Substitutions in a nanobody directed at ribosomal protein bS16

The target is bS16, a protein of the small ribosomal subunit, from a Bacteroidota bacterium. The site combines a short stretch of strand with neighboring helices. All structures and outcomes here are computed, and none comes from an experiment.

Target sequence: MPAIIRLSRHGKKGQAFYHIVVADSRFARDARFIEKIGTYNPRTNPVTVNIKFDRCVDWVSKGAKPSDTMRSILSAQGVMFRSHLQKGVAKGVLTQEQADEKFNKWIADKEVQVNSNKSSTEASRKEAYKKRMAVELTSREARNARRQAKAAAAVPSEETVQVAPQADTSADTSADTPAAEPQA

Starting nanobody: QVQLVESGGGLVQAGGSLRLSCAASGRTFFYYPTAWFRQAPGKEREFVAAVGMFGNTVYADSVKGRFTISRDNAKNTVFLQMNSLKPEDTAVYYCAASDRNNYYTDDDEYDYWGQGTQVTVSS

In silico complex, binder last:
Amino acid sequence: MPAIIRLSRHGKKGQAFYHIVVADSRFARDARFIEKIGTYNPRTNPVTVNIKFDRCVDWVSKGAKPSDTMRSILSAQGVMFRSHLQKGVAKGVLTQEQADEKFNKWIADKEVQVNSNKSSTEASRKEAYKKRMAVELTSREARNARRQAKAAAAVPSEETVQVAPQADTSADTSADTPAAEPQA
Amino acid sequence: QVQLVESGGGLVQAGGSLRLSCAASGRTFFYYPTAWFRQAPGKEREFVAAVGMFGNTVYADSVKGRFTISRDNAKNTVFLQMNSLKPEDTAVYYCAASDRNNYYTDDDEYDYWGQGTQVTVSS
């Protein structure tokens, strides 16, 4: 069967959007197609892949040949693995229940990986934000420490008033004096 | 084919909580993206929340932070935990599923629907 699975460009200039189509390999790439099985939007982050999953598995199992780009996409979505498992069922190497269990495990592992990648990406963004804010906060803390030391010198004269040192609560908030920092 | 049955609806006071369940029959449901929609009397059906094939979720702005969608593949069940309920959350809640890999916010992208469960939030 000369069926292929490929991307078909749609959308406006500078706004790329693709249909995922099954076509006869003998036809021109932007002419006839047999079936539209999904869409691919590279403009989103992360890239958006929308496929009719069971249709994709069916076409791959019937021998449709994905382009290199489509093979990568379908592999990442589990189409190639599901097709492989269904082939094992057809050969009698697996029962359908075993194939479903293996696929469910693959989904669970993929879900963990996706969540880990999201957490790592968020952590990287949060770490970059923290570094920028830490520089600004250090500058603010230095200004605030000078301001607080000044305010502490005006502590009300009550019985428990601590002298400006002093006193472990007011004047000593400037222990991290910026003037002592080495210049880079 | 896939059949969906919602449960867990009922009457609850404002500020209360409910947990909706969507039980599915079908060998391939465990990876089907699933969504909750709701329809109040006299209004169009609107998107609430969805969970994709790999567990990624999306929420309508009106329920973000209050509702949580989750999936138990072993039980072939999707849940909607609804906290801090408001009178405007009163609606029939529908579970919907798709044979695609991703979720959608448009109801015409879903092929399988339950019959709905009533949620009523009193003041």

Numbering is sequential along each chain, without an antibody numbering scheme. Initially, the binder's CDR3 runs along target residues Val49 to Phe53, while CDR1 and CDR2 cover the target's Phe53, Phe103, Trp106 and Ile107. Each step modifies the parent, meaning the best design so far.

Step 1. With P33A in CDR1, the target is predicted to find the binder a tighter partner. Neither proline nor alanine makes steady contact, but the pose shifts. Binder Tyr31 and Arg100 gain packing on target Asp54 and Asn50, respectively, while Tyr31 and Phe54 leave target Ile107, and Asp99 loses its backbone hydrogen bond to target Phe53. Removing proline's ring may let the loop settle differently. This design becomes the parent.

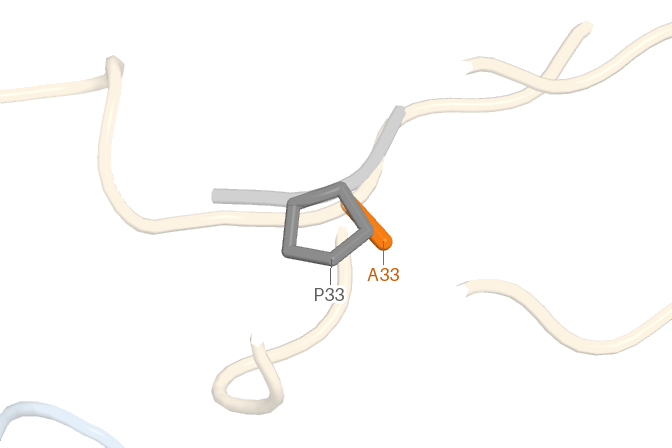
P33A, with the old binder overlaid on the new pose, the old side chain gray, the new one orange and no target residue (blue in later views) near enough to draw. Only one of the repeated predictions is pictured each time, with dashes for its possible hydrogen bonds; the description keeps to bonds found in a majority of the models.

Step 2. The predicted consequence of D106S in CDR3 is preserved binding. Neither residue steadily contacts the target, so the lost charge appears dispensable. Binder Asn102 gains a backbone hydrogen bond to target Asn50, but the parent stays.

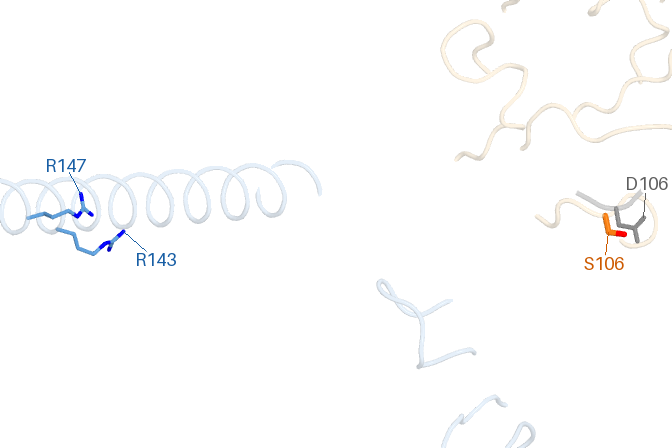
D106S with target Arg143 and Arg147.

Step 3. Y32F in CDR1 is predicted to be neutral for binding. Removing the hydroxyl eliminates a hydrogen bond to target Asp54, which phenylalanine only grazes. That bond may contribute little, or be offset by the Asn102 backbone bond seen in step 2, which appears again. The parent is retained.

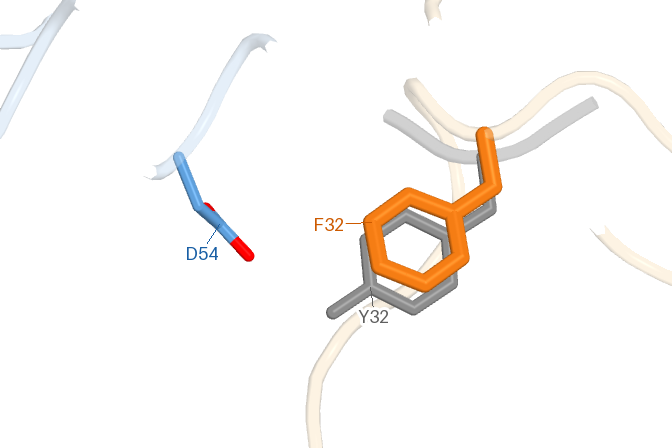
Y32F with target Asp54.

Step 4. F30Y in CDR1 with D106E in CDR3 leaves the modelled complex about as stable. Phe30 packs on target Phe103 and Ile107, whereas tyrosine keeps Ile107 and trades Phe103 for packing and a hydrogen bond with target Asn104. Binder position 106 still lacks steady contact. Neither substitution is kept.

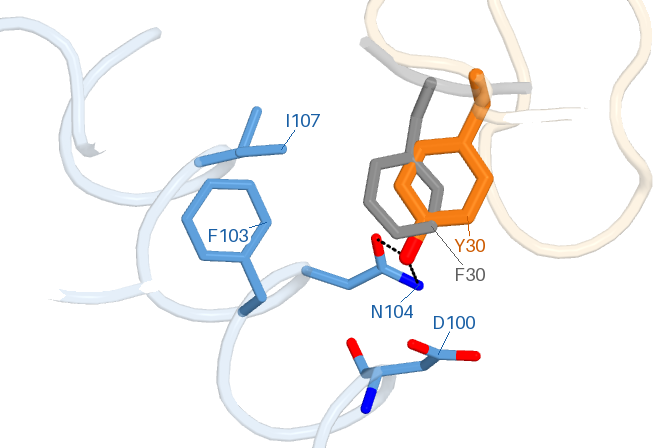
F30Y with target Asp100, Phe103, Asn104 and Ile107.

Step 5. Given F30V in CDR1 and V58W in CDR2, the binder is expected to be a looser partner. Valine keeps the packing on target Phe103 and Ile107, and binder position 58 has no steady contact before or after. The pose shifts, but the contacts do not explain the decline. Both are discarded.

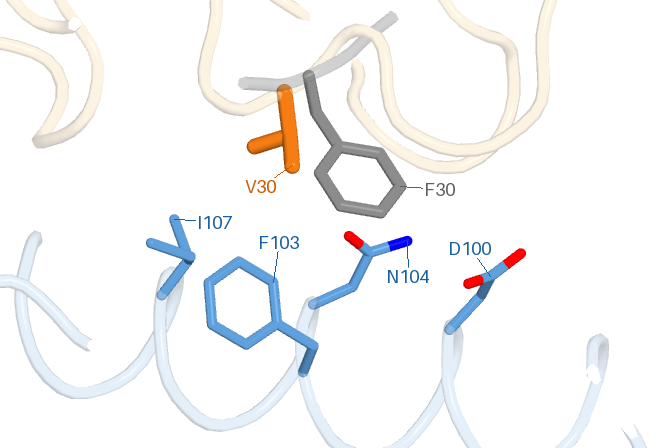
F30V with target Asp100, Phe103, Asn104 and Ile107.

Step 6. The computed consequence of F54L and Y59L, both in CDR2, is little change in binding. Leu54 keeps the packing on target Trp106 and Lys110 but loses Gln77, and position 59 stays off the interface. The pose shifts, and binder Met53 leaves target Phe103 and Ile107. The parent stands.

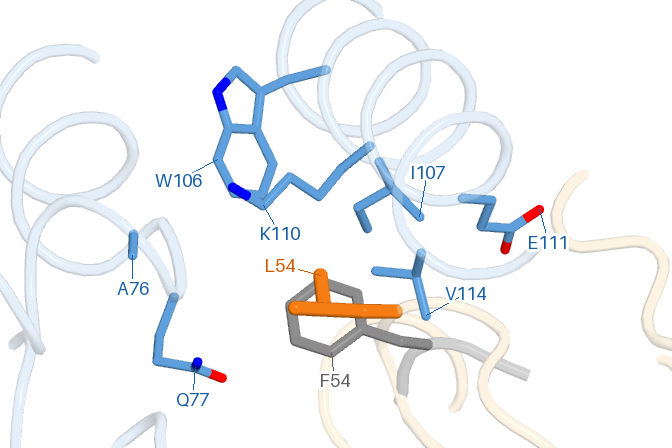
F54L with target residues including Gln77, Trp106 and Lys110.

Step 7. Applied to CDR3, N101T is predicted to benefit binding. Threonine retains asparagine's packing on target Ile51 and its hydrogen bonds to that residue's backbone. It loses a hydrogen bond to target Gln77 but adds packing on target Phe53, and the backbones of binder residues 101 and 102 now bond to target Asn50. Threonine's branched side chain favors extended backbones and carries a methyl group, which plausibly suits this strand and its hydrophobic neighbors. The substitution is carried forward.

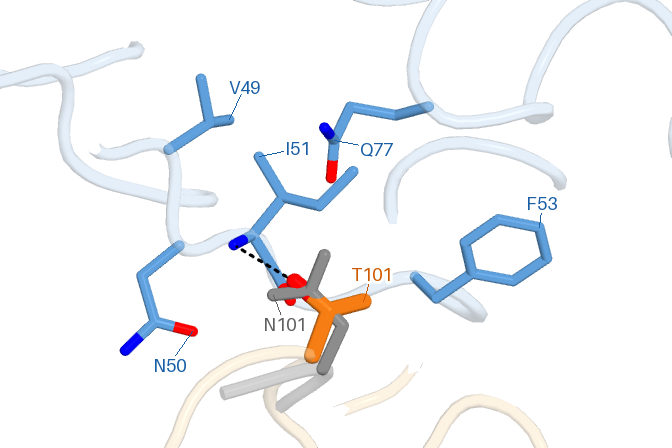
N101T with target Val49, Asn50, Ile51, Phe53 and Gln77.

Step 8. N102K in CDR3 destabilizes the predicted complex. Lysine keeps asparagine's packing and backbone hydrogen bond with target Asn50 and adds packing on Thr48, so contacts alone do not account for the result. A long, charged side chain may be poorly accommodated here. Asn102 stays.

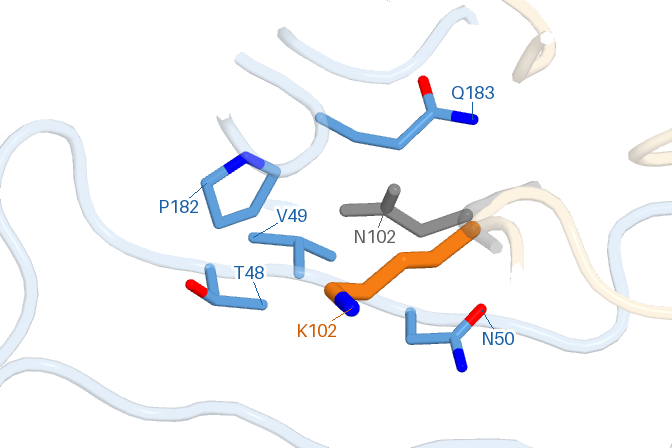
N102K with target residues including Thr48, Val49 and Asn50.

Step 9. With F30V in CDR1 and R100F in CDR3, the target is predicted to find an essentially unchanged partner. Val30 again packs on target Phe103 and Ile107. Phe100 keeps arginine's packing on target Asn50, Ile51 and Lys52 without placing a positive charge near that lysine. Binder Phe54 regains target Ile107, while Tyr31 loses target Asp54 and Asp99 loses Lys52. The pair is dropped, though it suggests that valine alone need not explain step 5.

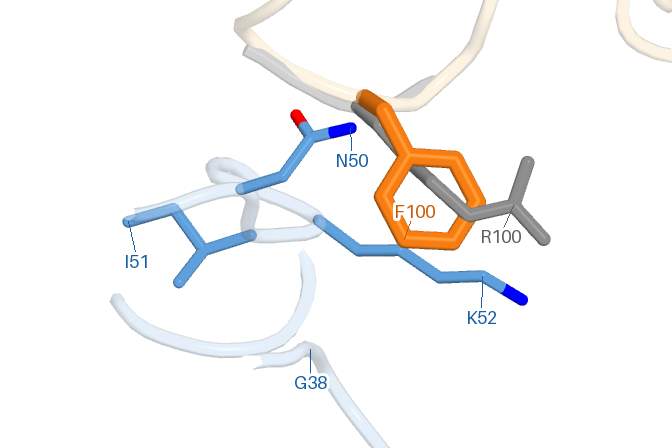
R100F with target Gly38, Asn50, Ile51 and Lys52.

Step 10. The expected consequence of R27D and Y31F in CDR1 is maintained binding. Arg27 forms a salt bridge with target Asp54, and Tyr31 hydrogen-bonds to Asp54 and packs on it and on target Phe53. Neither replacement makes steady contact, and the salt bridge from binder Arg71 to target Glu111 also disappears. These contacts therefore seem dispensable. The parent is unchanged.

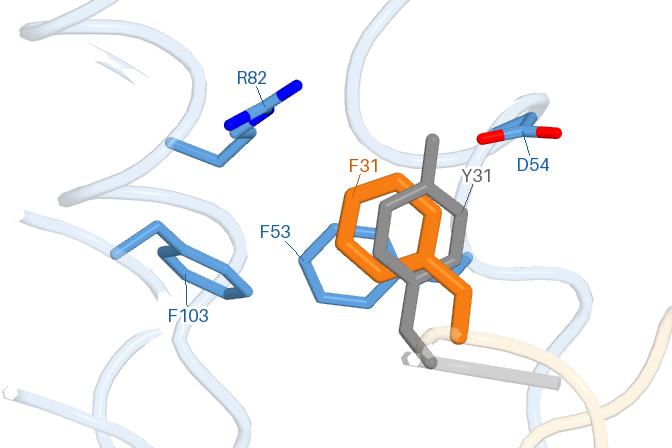
Y31F with target Phe53, Asp54, Arg82 and Phe103.

Step 11. Together, M53Q in CDR2 and N102T in CDR3 are predicted to be detrimental to binding. Methionine packs on target Phe53, Phe103 and Ile107, whereas glutamine only brushes Gln77, Ile107 and Glu111. Thr102 keeps the contacts with target Asn50 and adds a hydrogen bond to the Val49 backbone. Binder Phe54 gains target Ile107, and Arg100 loses target Lys52. A polar amide poorly suited to the hydrophobic patch is a plausible cause, but neither substitution is isolated. Both are rejected.

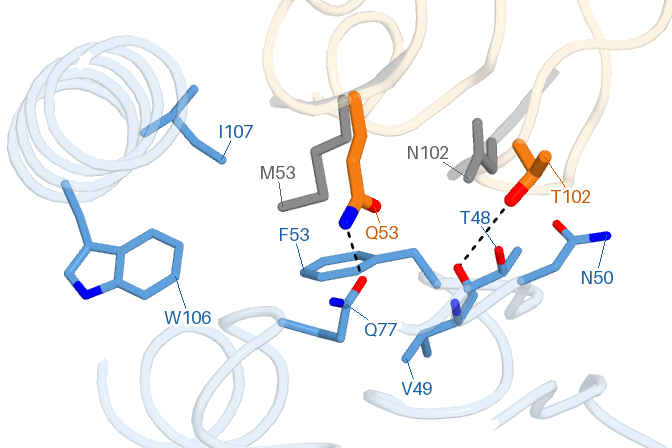
M53Q and N102T with target residues including Val49, Asn50, Phe53 and Ile107.

Step 12. R100T with D106E, both in CDR3, leaves the computed stability much the same. Thr100 packs on target Asn50 and Ile51 but loses both the packing and the like-charge approach at Lys52, effects that may cancel. Glu106 makes no steady contact, and the binder's Arg71 salt bridge is lost. The parent remains.

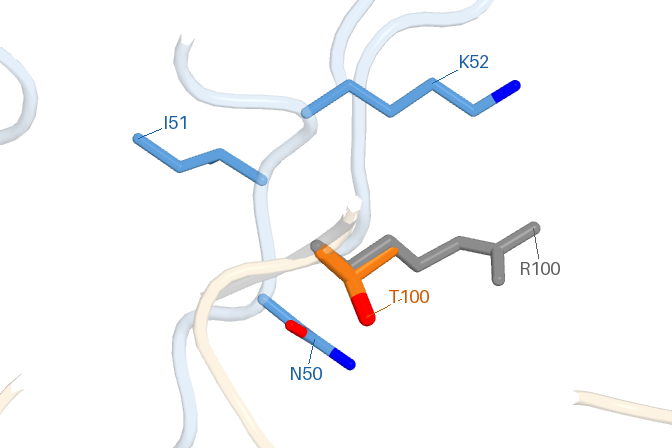
R100T with target Asn50, Ile51 and Lys52.

Step 13. Carrying G55H in CDR2 and D99Q in CDR3, the binder is predicted to be a comparable partner. Histidine packs on and hydrogen-bonds to target Glu111, which glycine hardly reaches. However, Gln99 and binder Arg100 no longer pack on target Lys52, and Arg71 loses its salt bridge to Glu111. Gains and losses may balance, and neither substitution is adopted.

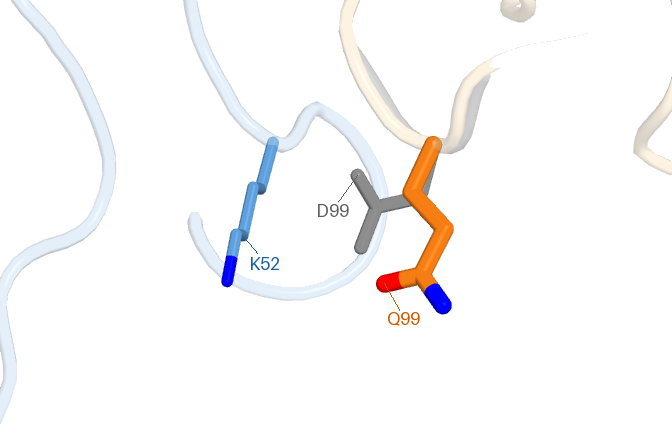
D99Q with target Lys52.

Step 14. The predicted consequence of F30S and Y31T in CDR1 is strengthened binding. Serine gives up the packing on target Phe103 and Ile107, keeping only marginal contact. Thr31 loses tyrosine's contacts with target Asp54 but packs on both Phe53 and Phe103. The binder's Arg71 salt bridge is lost. Two smaller side chains may seat the loop better against the target's aromatic rings, although their contributions cannot be separated. Both enter the parent.

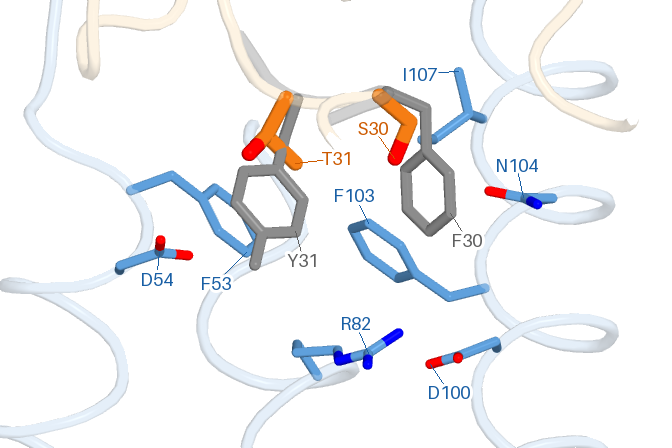
Y31T and F30S with target residues including Phe53, Asp54, Phe103 and Ile107.

Step 15. In CDR3, R100W is expected to be neutral for binding. Tryptophan keeps the packing on target Asn50, Ile51 and Lys52, removes the like charge and extends to Ile37 and Gly38. Binder Thr101 gains a hydrogen bond to Asn50. The wider contact brings no clear advantage, so Arg100 stays.

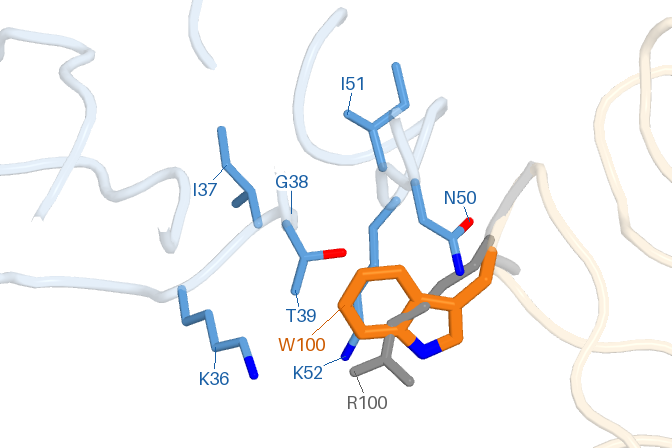
R100W, with the old binder overlaid on the new pose, and target residues including Ile37, Gly38, Asn50, Ile51 and Lys52.

Step 16. T28S in CDR1 leaves the modelled complex essentially unaffected. Threonine only skims target Asp100 and serine makes no steady contact, so the methyl group seems to matter little. Thr28 is retained.

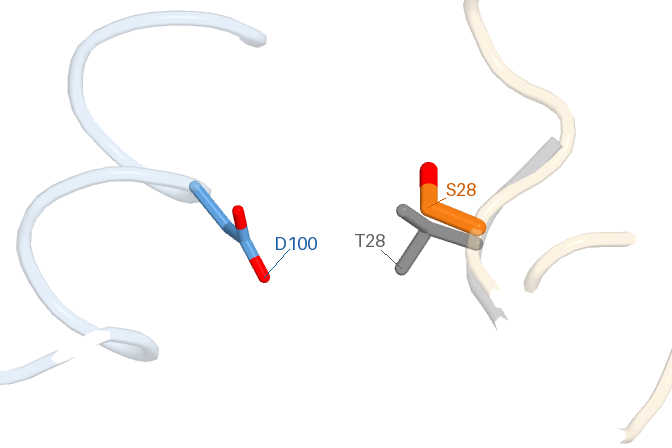
T28S with target Asp100.

Step 17. With D99E in CDR3, the target is predicted to find an equivalent partner. Aspartate packs on target Lys52, while the longer glutamate keeps the charge but makes only glancing contact with Ile51, Lys52, Phe53 and Arg55. Asp99 is kept.

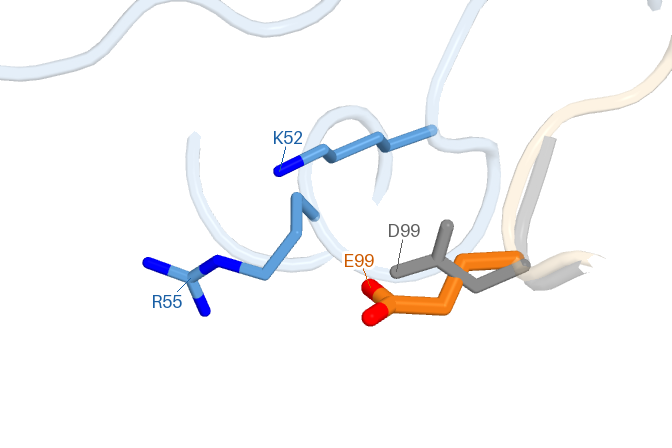
D99E with target Lys52 and Arg55.

The best design is that of step 14, carrying F30S, Y31T, P33A and N101T. Its predicted binding is far better than that of the starting nanobody, and its interface is modelled with confidence.

Final nanobody: QVQLVESGGGLVQAGGSLRLSCAASGRTFSTYATAWFRQAPGKEREFVAAVGMFGNTVYADSVKGRFTISRDNAKNTVFLQMNSLKPEDTAVYYCAASDRTNYYTDDDEYDYWGQGTQVTVSS

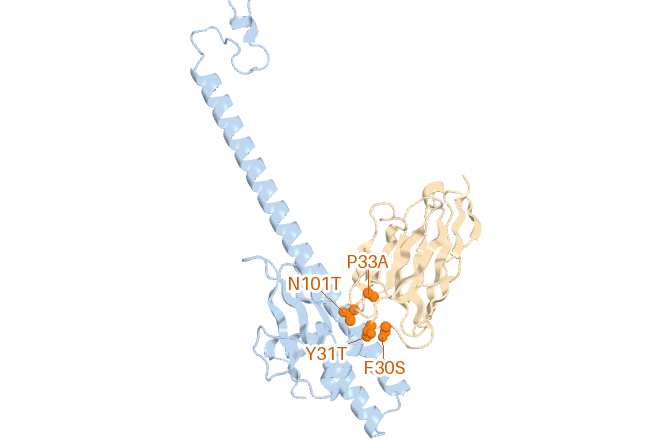
The final complex, with the target pale blue, the binder pale orange and side chains that differ from the start as orange spheres.

The predictions favor a binder that engages two adjoining surfaces. Along the target's strand at Asn50 and Ile51, CDR3 supplies backbone hydrogen bonds, with threonine preferred over asparagine at binder position 101 and asparagine over lysine at 102. On the helices, binder Thr31 and Met53 pack against target Phe53 and Phe103, Met53 also reaches Ile107, and binder Phe54 covers target Trp106 and Lys110. This surface appears to suit nonpolar contact at binder positions 53 and 54, small side chains at 30 and 31 together, and alanine rather than proline at 33.

Binder position 100 tolerates charged, aromatic and small polar residues, and the polar contacts with target Asp54 and Glu111 appear optional. The predictions argue against Lys102 and, less specifically, against Gln53 with Thr102 and Val30 with Trp58. Additional contacts alone do not reliably improve predicted binding.